The starting design was a 66-residue helical minibinder against a DUF2750 domain-containing protein from Wohlfahrtiimonas.

Target sequence: MDQLQILQPFSDWVSDVLVDIPDETVAYVFNIYEENDAYLVDITGTSTFDASCEDWTDDINWDSGNEMFIIPKENFEGDWEEIHDAIAEALEALMDAEGELADALCDSDAVAVGFIDGELEIIWQEE

Starting binder: QSYFEDYISEESLRLIRRYLALRSELRRYPLDSPEGREIIRQLERVIEQMEEQGFRFPGRKYPWQR

Here is the predicted structure of the unmutated complex.
């Protein structure tokens, strides 16, 4: 498991797909999917945010489409918890960087990560 | 032809798109309405179809199950 090897491809992918965001989008969810041979990630943008619940994750007004980020299981040692943590750490590092991509994500109410059938983790929230 | 085609099928991509569309549509109706109940049924079928494609859902709950 090597988050440093993931960070640059992950950042490149986010830069490629985080385009044409509606003005009404206020939060992002990085959705993780487990498939037999890989983990997959896409992004949804939402028009609402409410830290007290997860209902806002359904208020989808934008998504990253079919260009998913793919992590083959043969390239990653660990279970679903470790992949969740690896994506969250990569995203945190991306948002701590300087640049337009970090600025775009930080110009939101919140950014979250989670498997679609699991617990949502808010990794960044505007105060 | 790329390595990414080896890891996700066109059908899996279609199912993900349908899942997200149904999630978004569900928010527009009360869960106990006829429209809400039908969308939940479709979401449950999409989840089953995704499992048939090899997706795994070891977690717990979906938003519509509270």
């Amino acid at each position: 498991m090597d988050q440093l090897q993931i960070l640059q491809p992950f950042s490149d992918w986010v830069s490629d797909v985080l385009v044409d965001i509606p003005d009404e989008t206020v939060a992002y969810v990085f959705n993780i999917y487990e498939e037999n041979d890989a983990y997959l990630v896409d992004i949804t943008g939402t028009s609402t945010f409410d830290a007290s619940c997860e209902d806002w994750t359904d208020d989808i007004n934008w998504d990253s489409g079919n260009e998913m980020f793919i992590i083959p299981k043969e390239n990653f040692e660990g279970d679903w918890e470790e992949i969740h943590d690896a994506i969250a750490e990569a995203l945190e590092a991306l948002m701590d960087a300087e640049g337009e991509l970090a600025d775009a994500l930080c110009d939101s109410d919140a950014v979250a990560v989670g498997f679609i059938d699991g617990e949502l983790e808010i990794i960044w929230q505007e105060e | 032809q790329s390595y990414f085609e080896d890891y996700i099928s066109e059908e899996s991509l279609r199912l993900i798109r349908r899942y997200l569309a149904l999630r978004s549509e569900l928010r527009r109706y009360p869960l106990d309405s006829p429209e809400g109940r039908e969308i939940i049924r479709q979401l449950e079928r999409v989840i089953e179809q995704m499992e048939e494609q090899g997706f795994r859902f070891p977690g717990r709950k979906y938003p519509w199950q509270r």

The binder's first helix rested against target Ile70 and Pro72. Its second helix crossed target Tyr33 and Ile60 and presented arginines to Asp55, Asp58, Asp59 and Asp63. Its C-terminal loop made backbone hydrogen bonds with target Glu34, Asn36 and Asp117.

All structures and binding outcomes here were computed, not measured. Each variant added swaps to the baseline, the best binder up to that point.

## Variant 1

Phe4Trp+Leu20Phe+Gly54Asn+Phe55Leu was predicted to be neutral and was not kept. Trp4 reached further, to target Asn66 and Glu67, and Phe20 traded target Thr44 for Ile116. Asn54 lost the backbone bond to target Asn36, while Leu55 left target Tyr33 and Leu40. Gains and losses may have cancelled.

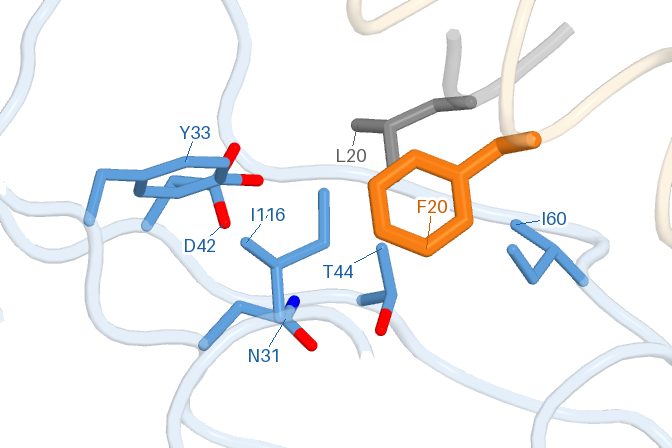
Leu20Phe, with the old side chain in gray, the new in orange, and target residues including Thr44, Ile60 and Ile116 in blue. Only one of the repeated predictions is pictured each time, with dashes for its possible hydrogen bonds; the discussion ignores those that don't recur across predictions.

## Variant 2

Carrying Ile16Trp+Arg17His, the binder was severely impaired in predicted binding. Ile16 had lain against target Tyr33 and Met68, and Arg17 had paired with target Asp63. The variant could not be placed reliably, so crowding by tryptophan and loss of charge remained only possible explanations.

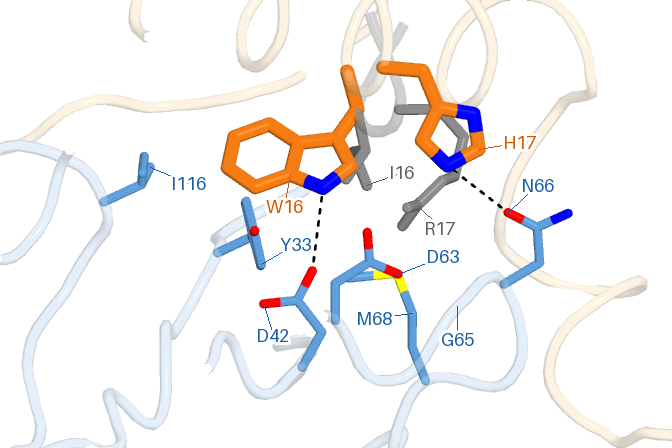
Ile16Trp+Arg17His near target Tyr33, Asp63 and Met68.

## Variant 3

Given Tyr7Phe+Ile16Arg+Ser24Glu+Phe57Met, the model expected diminished binding. Phe7 kept its packing but lacked the hydroxyl that had bonded to target Glu74, and Met57 lost target Asp117. Glu24 put a negative charge near target Asp58. Arg16 gained a salt bridge to target Asp42, apparently too little to compensate.

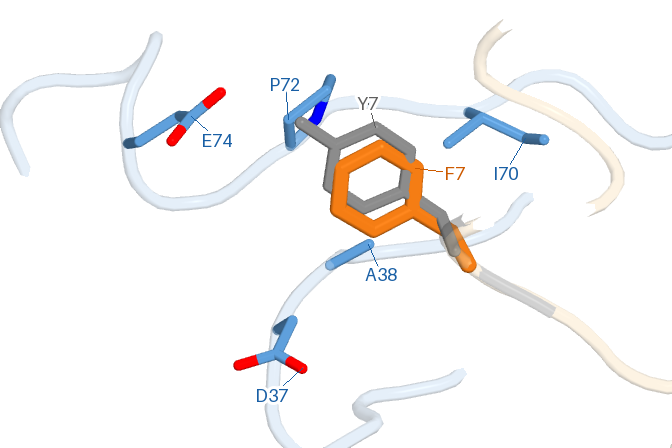
Tyr7Phe beside target Ile70, Pro72 and Glu74.

## Variant 4

Arg17Glu+Arg56Glu looked like a worse binder in the model. Glu17 gave up the salt bridge to target Asp63. Glu56 kept its backbone bond to target Glu34 but faced that former salt-bridge partner with a like charge. Two charge reversals probably suited this acidic surface poorly.

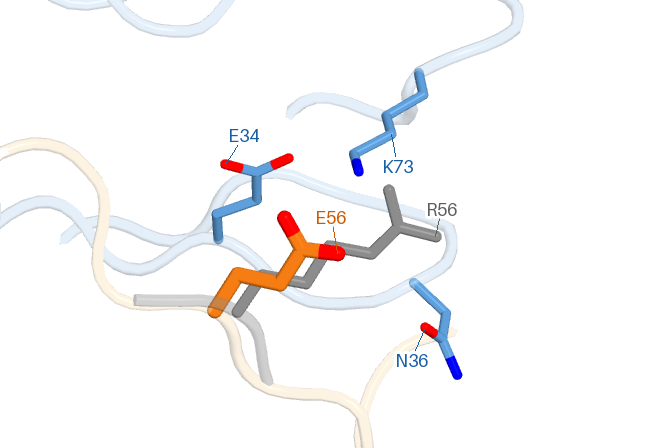
Arg56Glu among target Glu34, Asn36 and Lys73.

## Variant 5

With Arg17Asn+Ser24His+Arg27Asn+Lys61Tyr in place, predicted binding was weaker. Asn17, His24 and Asn27 all made hydrogen bonds, and Tyr61 settled against target Gly118 and Glu119. However, the arginines' salt bridges to target Asp55, Asp59 and Asp63 disappeared, suggesting that neutral polar groups were inadequate substitutes.

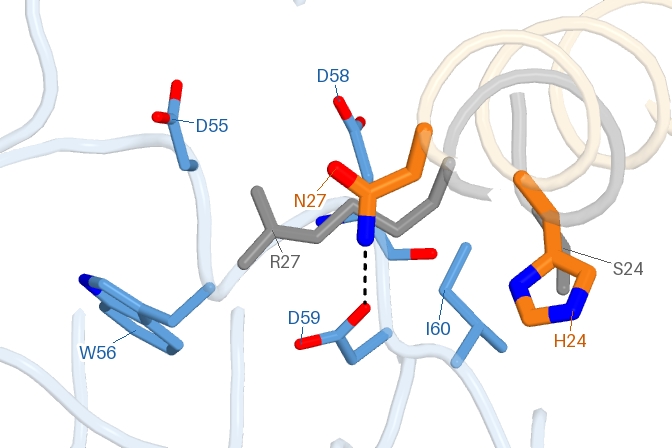
Arg27Asn and Ser24His near target Asp55, Asp58 and Asp59.

## Variant 6

Gly59Gln was predicted to bind more strongly and became the baseline. Glycine had offered only a backbone hydrogen bond to target Asp117. Glutamine preserved it and added packing against target Trp80, Asp117 and Gly118, probably by filling unused space. As a lone swap, it could take the credit.

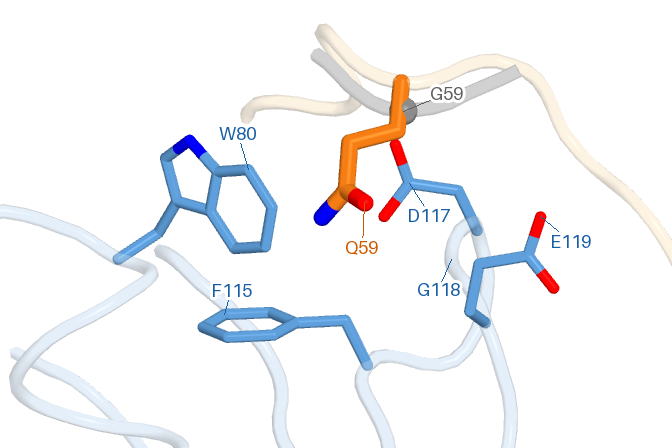
Gly59Gln beside target Trp80, Asp117 and Gly118.

## Variant 7

For Gln1Asn+Phe4Leu+Phe55Met+Lys61Asn, the computed call was favorable, and all four swaps were carried forward. Position 1 stayed off the target, and Leu4 retained target Ile70. Met55 kept only target Glu35, while Asn61 held its backbone bond to target Asp117 but lost a salt bridge to Glu119. Binder Tyr3 and Ile8 picked up some packing, but the contacts did not clearly explain the gain.

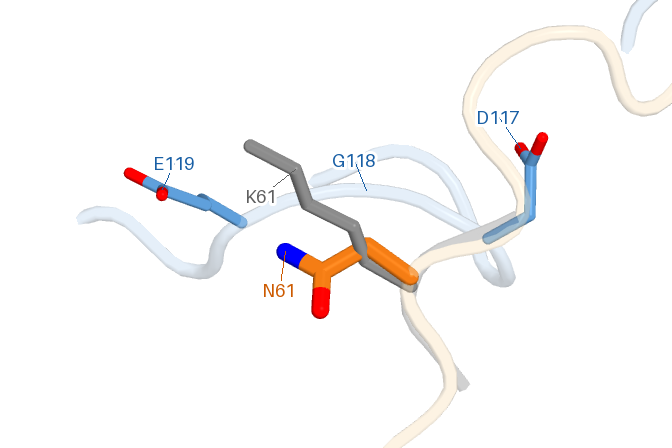
Lys61Asn near target Asp117, Gly118 and Glu119.

## Variant 8

Carrying Glu5Ala, the binder was essentially unchanged in predicted binding, and the baseline stood. Neither side chain touched the target consistently, so there was probably little to gain or lose.

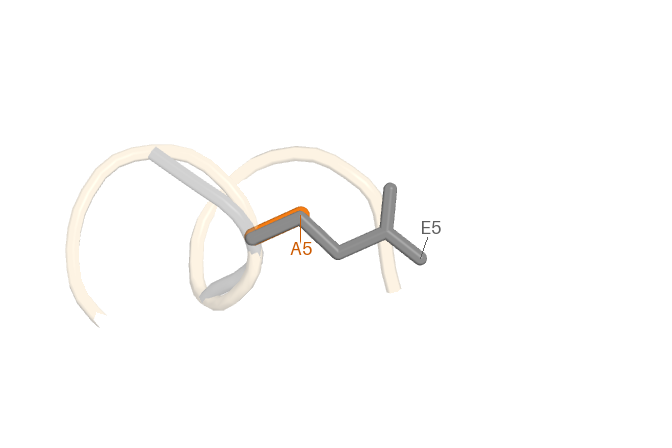
Glu5Ala, with no target residue close enough to draw.

## Variant 9

Given Leu13Tyr+Tyr19Lys, the model expected unaltered binding, so neither swap was kept. Tyr13 retained its packing and added a hydrogen bond to the backbone of target Asn66. Lys19 exchanged packing on target Ile116 for a salt bridge to Asp117. Binder Arg17 meanwhile lost a bridge to target Asp42, perhaps offsetting the gains.

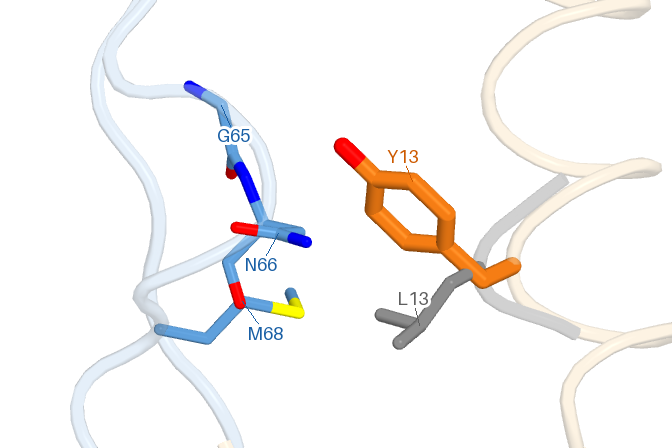
Leu13Tyr beside target Gly65, Asn66 and Met68.

## Variant 10

Leu20Lys+Tyr62Phe looked like a better binder in the model and became the baseline. Lys20 still lay against target Thr44 and Ile60, as leucine had, but also formed salt bridges with Asp42 and Asp63. Lysine's greasy stem and charged tip seemed to suit this mixed patch. Phe62 added target Ile116 to its contact with Asp117, so either swap could have contributed.

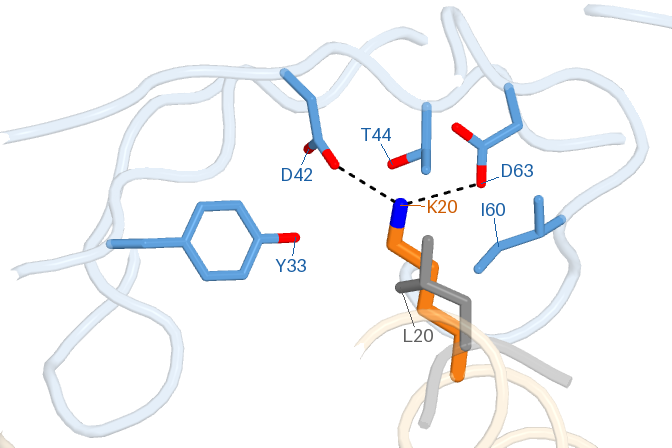
Leu20Lys among target Asp42, Thr44, Ile60 and Asp63.

## Variant 11

With Phe62Trp+Arg66Leu in place, predicted binding stayed about the same, and the baseline held. Trp62 touched the same target residues, Ile116 and Asp117. Leu66 lost arginine's salt bridge to target Glu54 and hydrogen bond to Gly118, hinting that these terminal contacts mattered little.

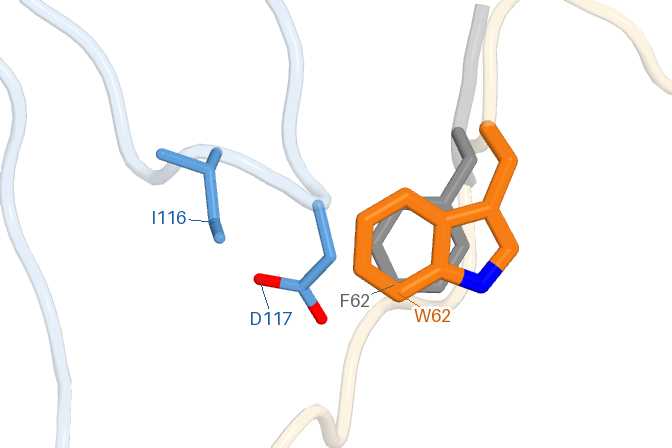
Phe62Trp against target Ile116 and Asp117.

## Variant 12

Arg17Leu+Arg27Tyr+Phe62Val+Arg66Tyr was predicted to bind far more weakly. Tyr27 touched target Asp58 but abandoned the salt bridges to Asp55 and Asp59. Val62 no longer reached target Ile116, and Tyr66 lost hold of the target. Arg17 had only grazed target Asn66 in this baseline, and leucine packed there. Losing Arg27 was a likely cause, echoing variant 5, though neither variant isolated it.

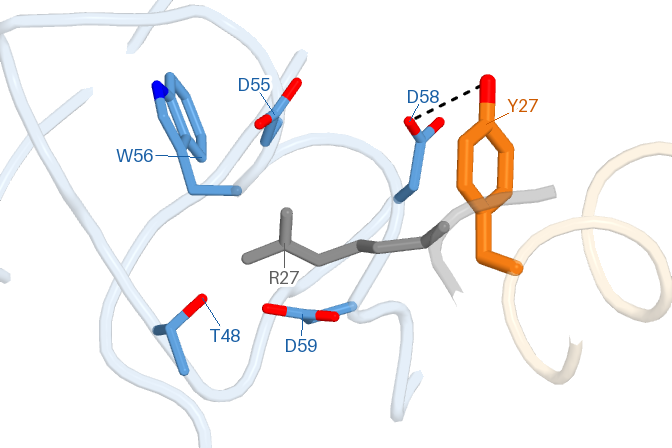
Arg27Tyr near target Asp55, Asp58 and Asp59.

## Variant 13

Tyr19Phe drew a neutral prediction and was not adopted. Both rings packed against target Ile116, so the hydroxyl appeared dispensable.

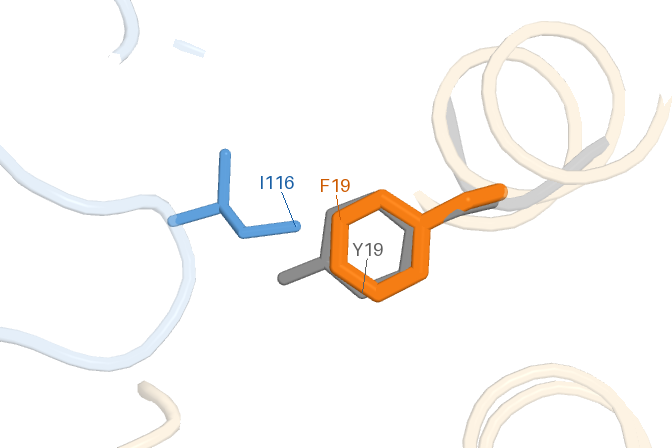
Tyr19Phe beside target Ile116.

## Variant 14

Carrying Pro58Glu+Arg66Trp, the binder showed no real change in predicted binding, and the baseline remained. Glu58 stayed against target Trp80 and gained a backbone hydrogen bond to Asp117, but approached the like-charged Glu34, a possibly even trade. Trp66 shed the arginine's contacts, again without evident cost.

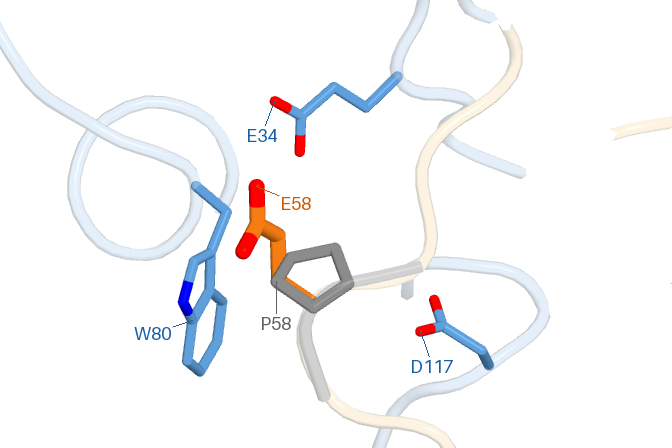
Pro58Glu among target Glu34, Trp80 and Asp117.

## Variant 15

Given Tyr7Arg, the model expected diminished binding. Tyrosine had nestled among target Asp37, Ala38, Ile70 and Pro72, whereas arginine only brushed Pro72. Even on an acidic target, this site apparently needed a ring's broad surface more than a positive charge.

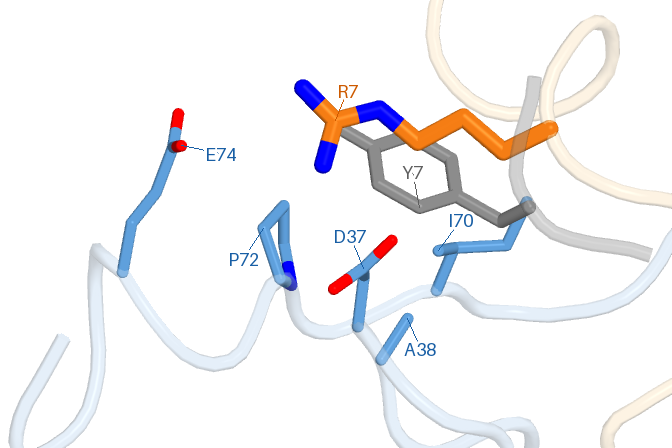
Tyr7Arg near target Asp37, Ala38, Ile70 and Pro72.

## Variant 16

In the model, Met55Asn looked neither better nor worse and was left behind. Asparagine gave up packing on target Tyr33 but hydrogen-bonded to Glu35. Together with the earlier leucine and methionine swaps, this suggested a tolerant position.

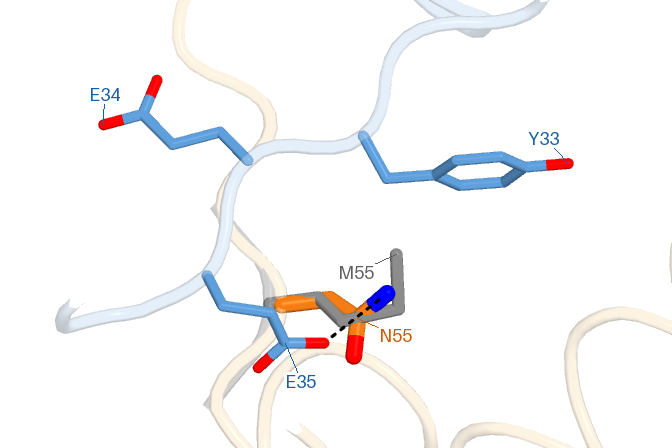
Met55Asn beside target Tyr33 and Glu35.

## Variant 17

With Ile8Arg+Arg56Ile in place, predicted binding fell. Arg8 kept its packing and added target Met68, but neighboring binder Tyr7 lost target Asp37, Ala38 and Pro72. Ile56 retained the backbone bond to target Glu34 while losing the hydrogen bond to Asn36. Either the disturbed tyrosine or the lost bond could have been responsible.

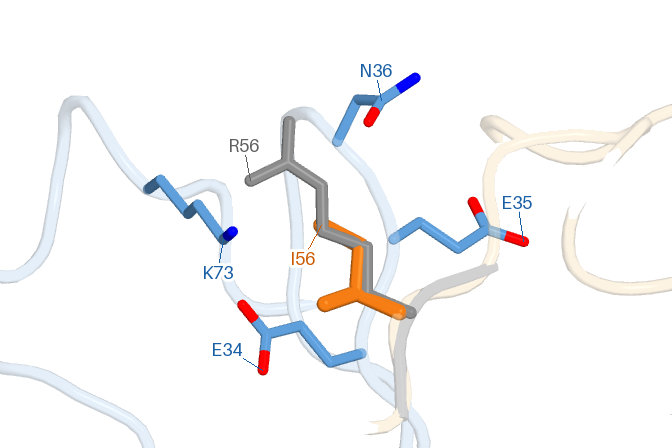
Arg56Ile near target Glu34, Glu35 and Asn36.

## Variant 18

Arg66His was predicted to bind no differently and was not kept. Histidine lost the links to target Glu54 and Gly118. This lone swap supported the inference that the terminal arginine contributed little.

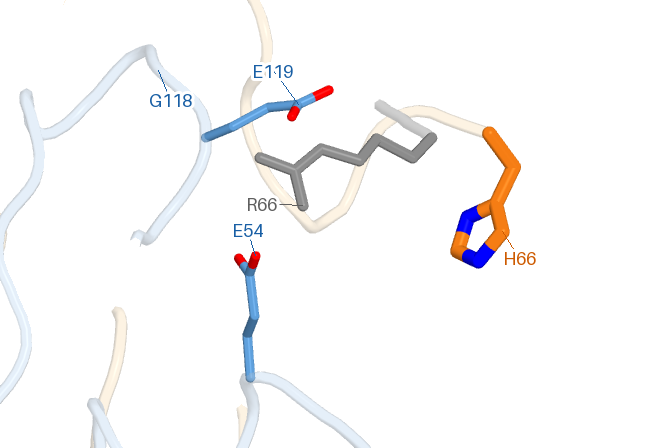
Arg66His near target Glu54 and Gly118.

## The final design

The best design was variant 10, carrying Gln1Asn+Phe4Leu+Leu20Lys+Phe55Met+Gly59Gln+Lys61Asn+Tyr62Phe. Its interface was modelled confidently, and its predicted binding was far better than that of the starting design.

Final binder: NSYLEDYISEESLRLIRRYKALRSELRRYPLDSPEGREIIRQLERVIEQMEEQGMRFPQRNFPWQR

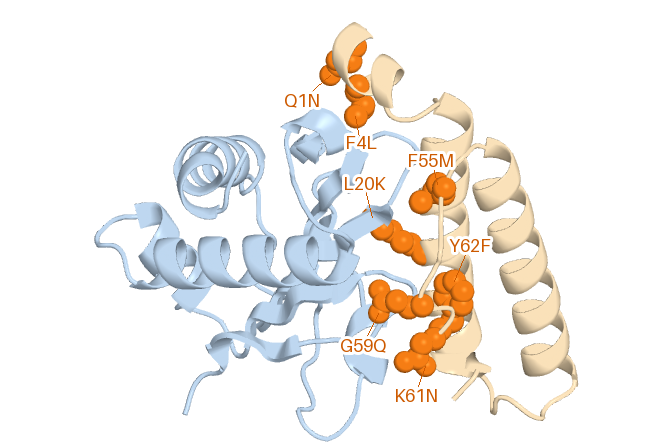
The final complex, with the target pale blue, the binder pale orange and the changed side chains as orange spheres.

## What the predictions favored

On the second helix, the predictions favored long, positive side chains that reached target aspartates: Lys20 to Asp42 and Asp63, Arg27 to Asp55 and Asp59, and the untested Arg23 to Asp58. On the first helix, they favored Tyr7 lying across target Ala38, Ile70 and Pro72.

In the binder's loop, they favored backbone bonds to target Glu34 and Asp117, with Arg56 reaching target Asn36, Gln59 against target Trp80, and an aromatic ring at position 62 covering target Ile116. Binder positions 5, 19, 55 and 66 appeared tolerant.

The clearest swap to avoid was arginine at binder position 7. Every variant replacing binder Ile16, Arg17, Arg27 or Arg56 also had weaker predicted binding, although always alongside other swaps. Positive charge seemed most useful where it met an acidic partner without sacrificing packing.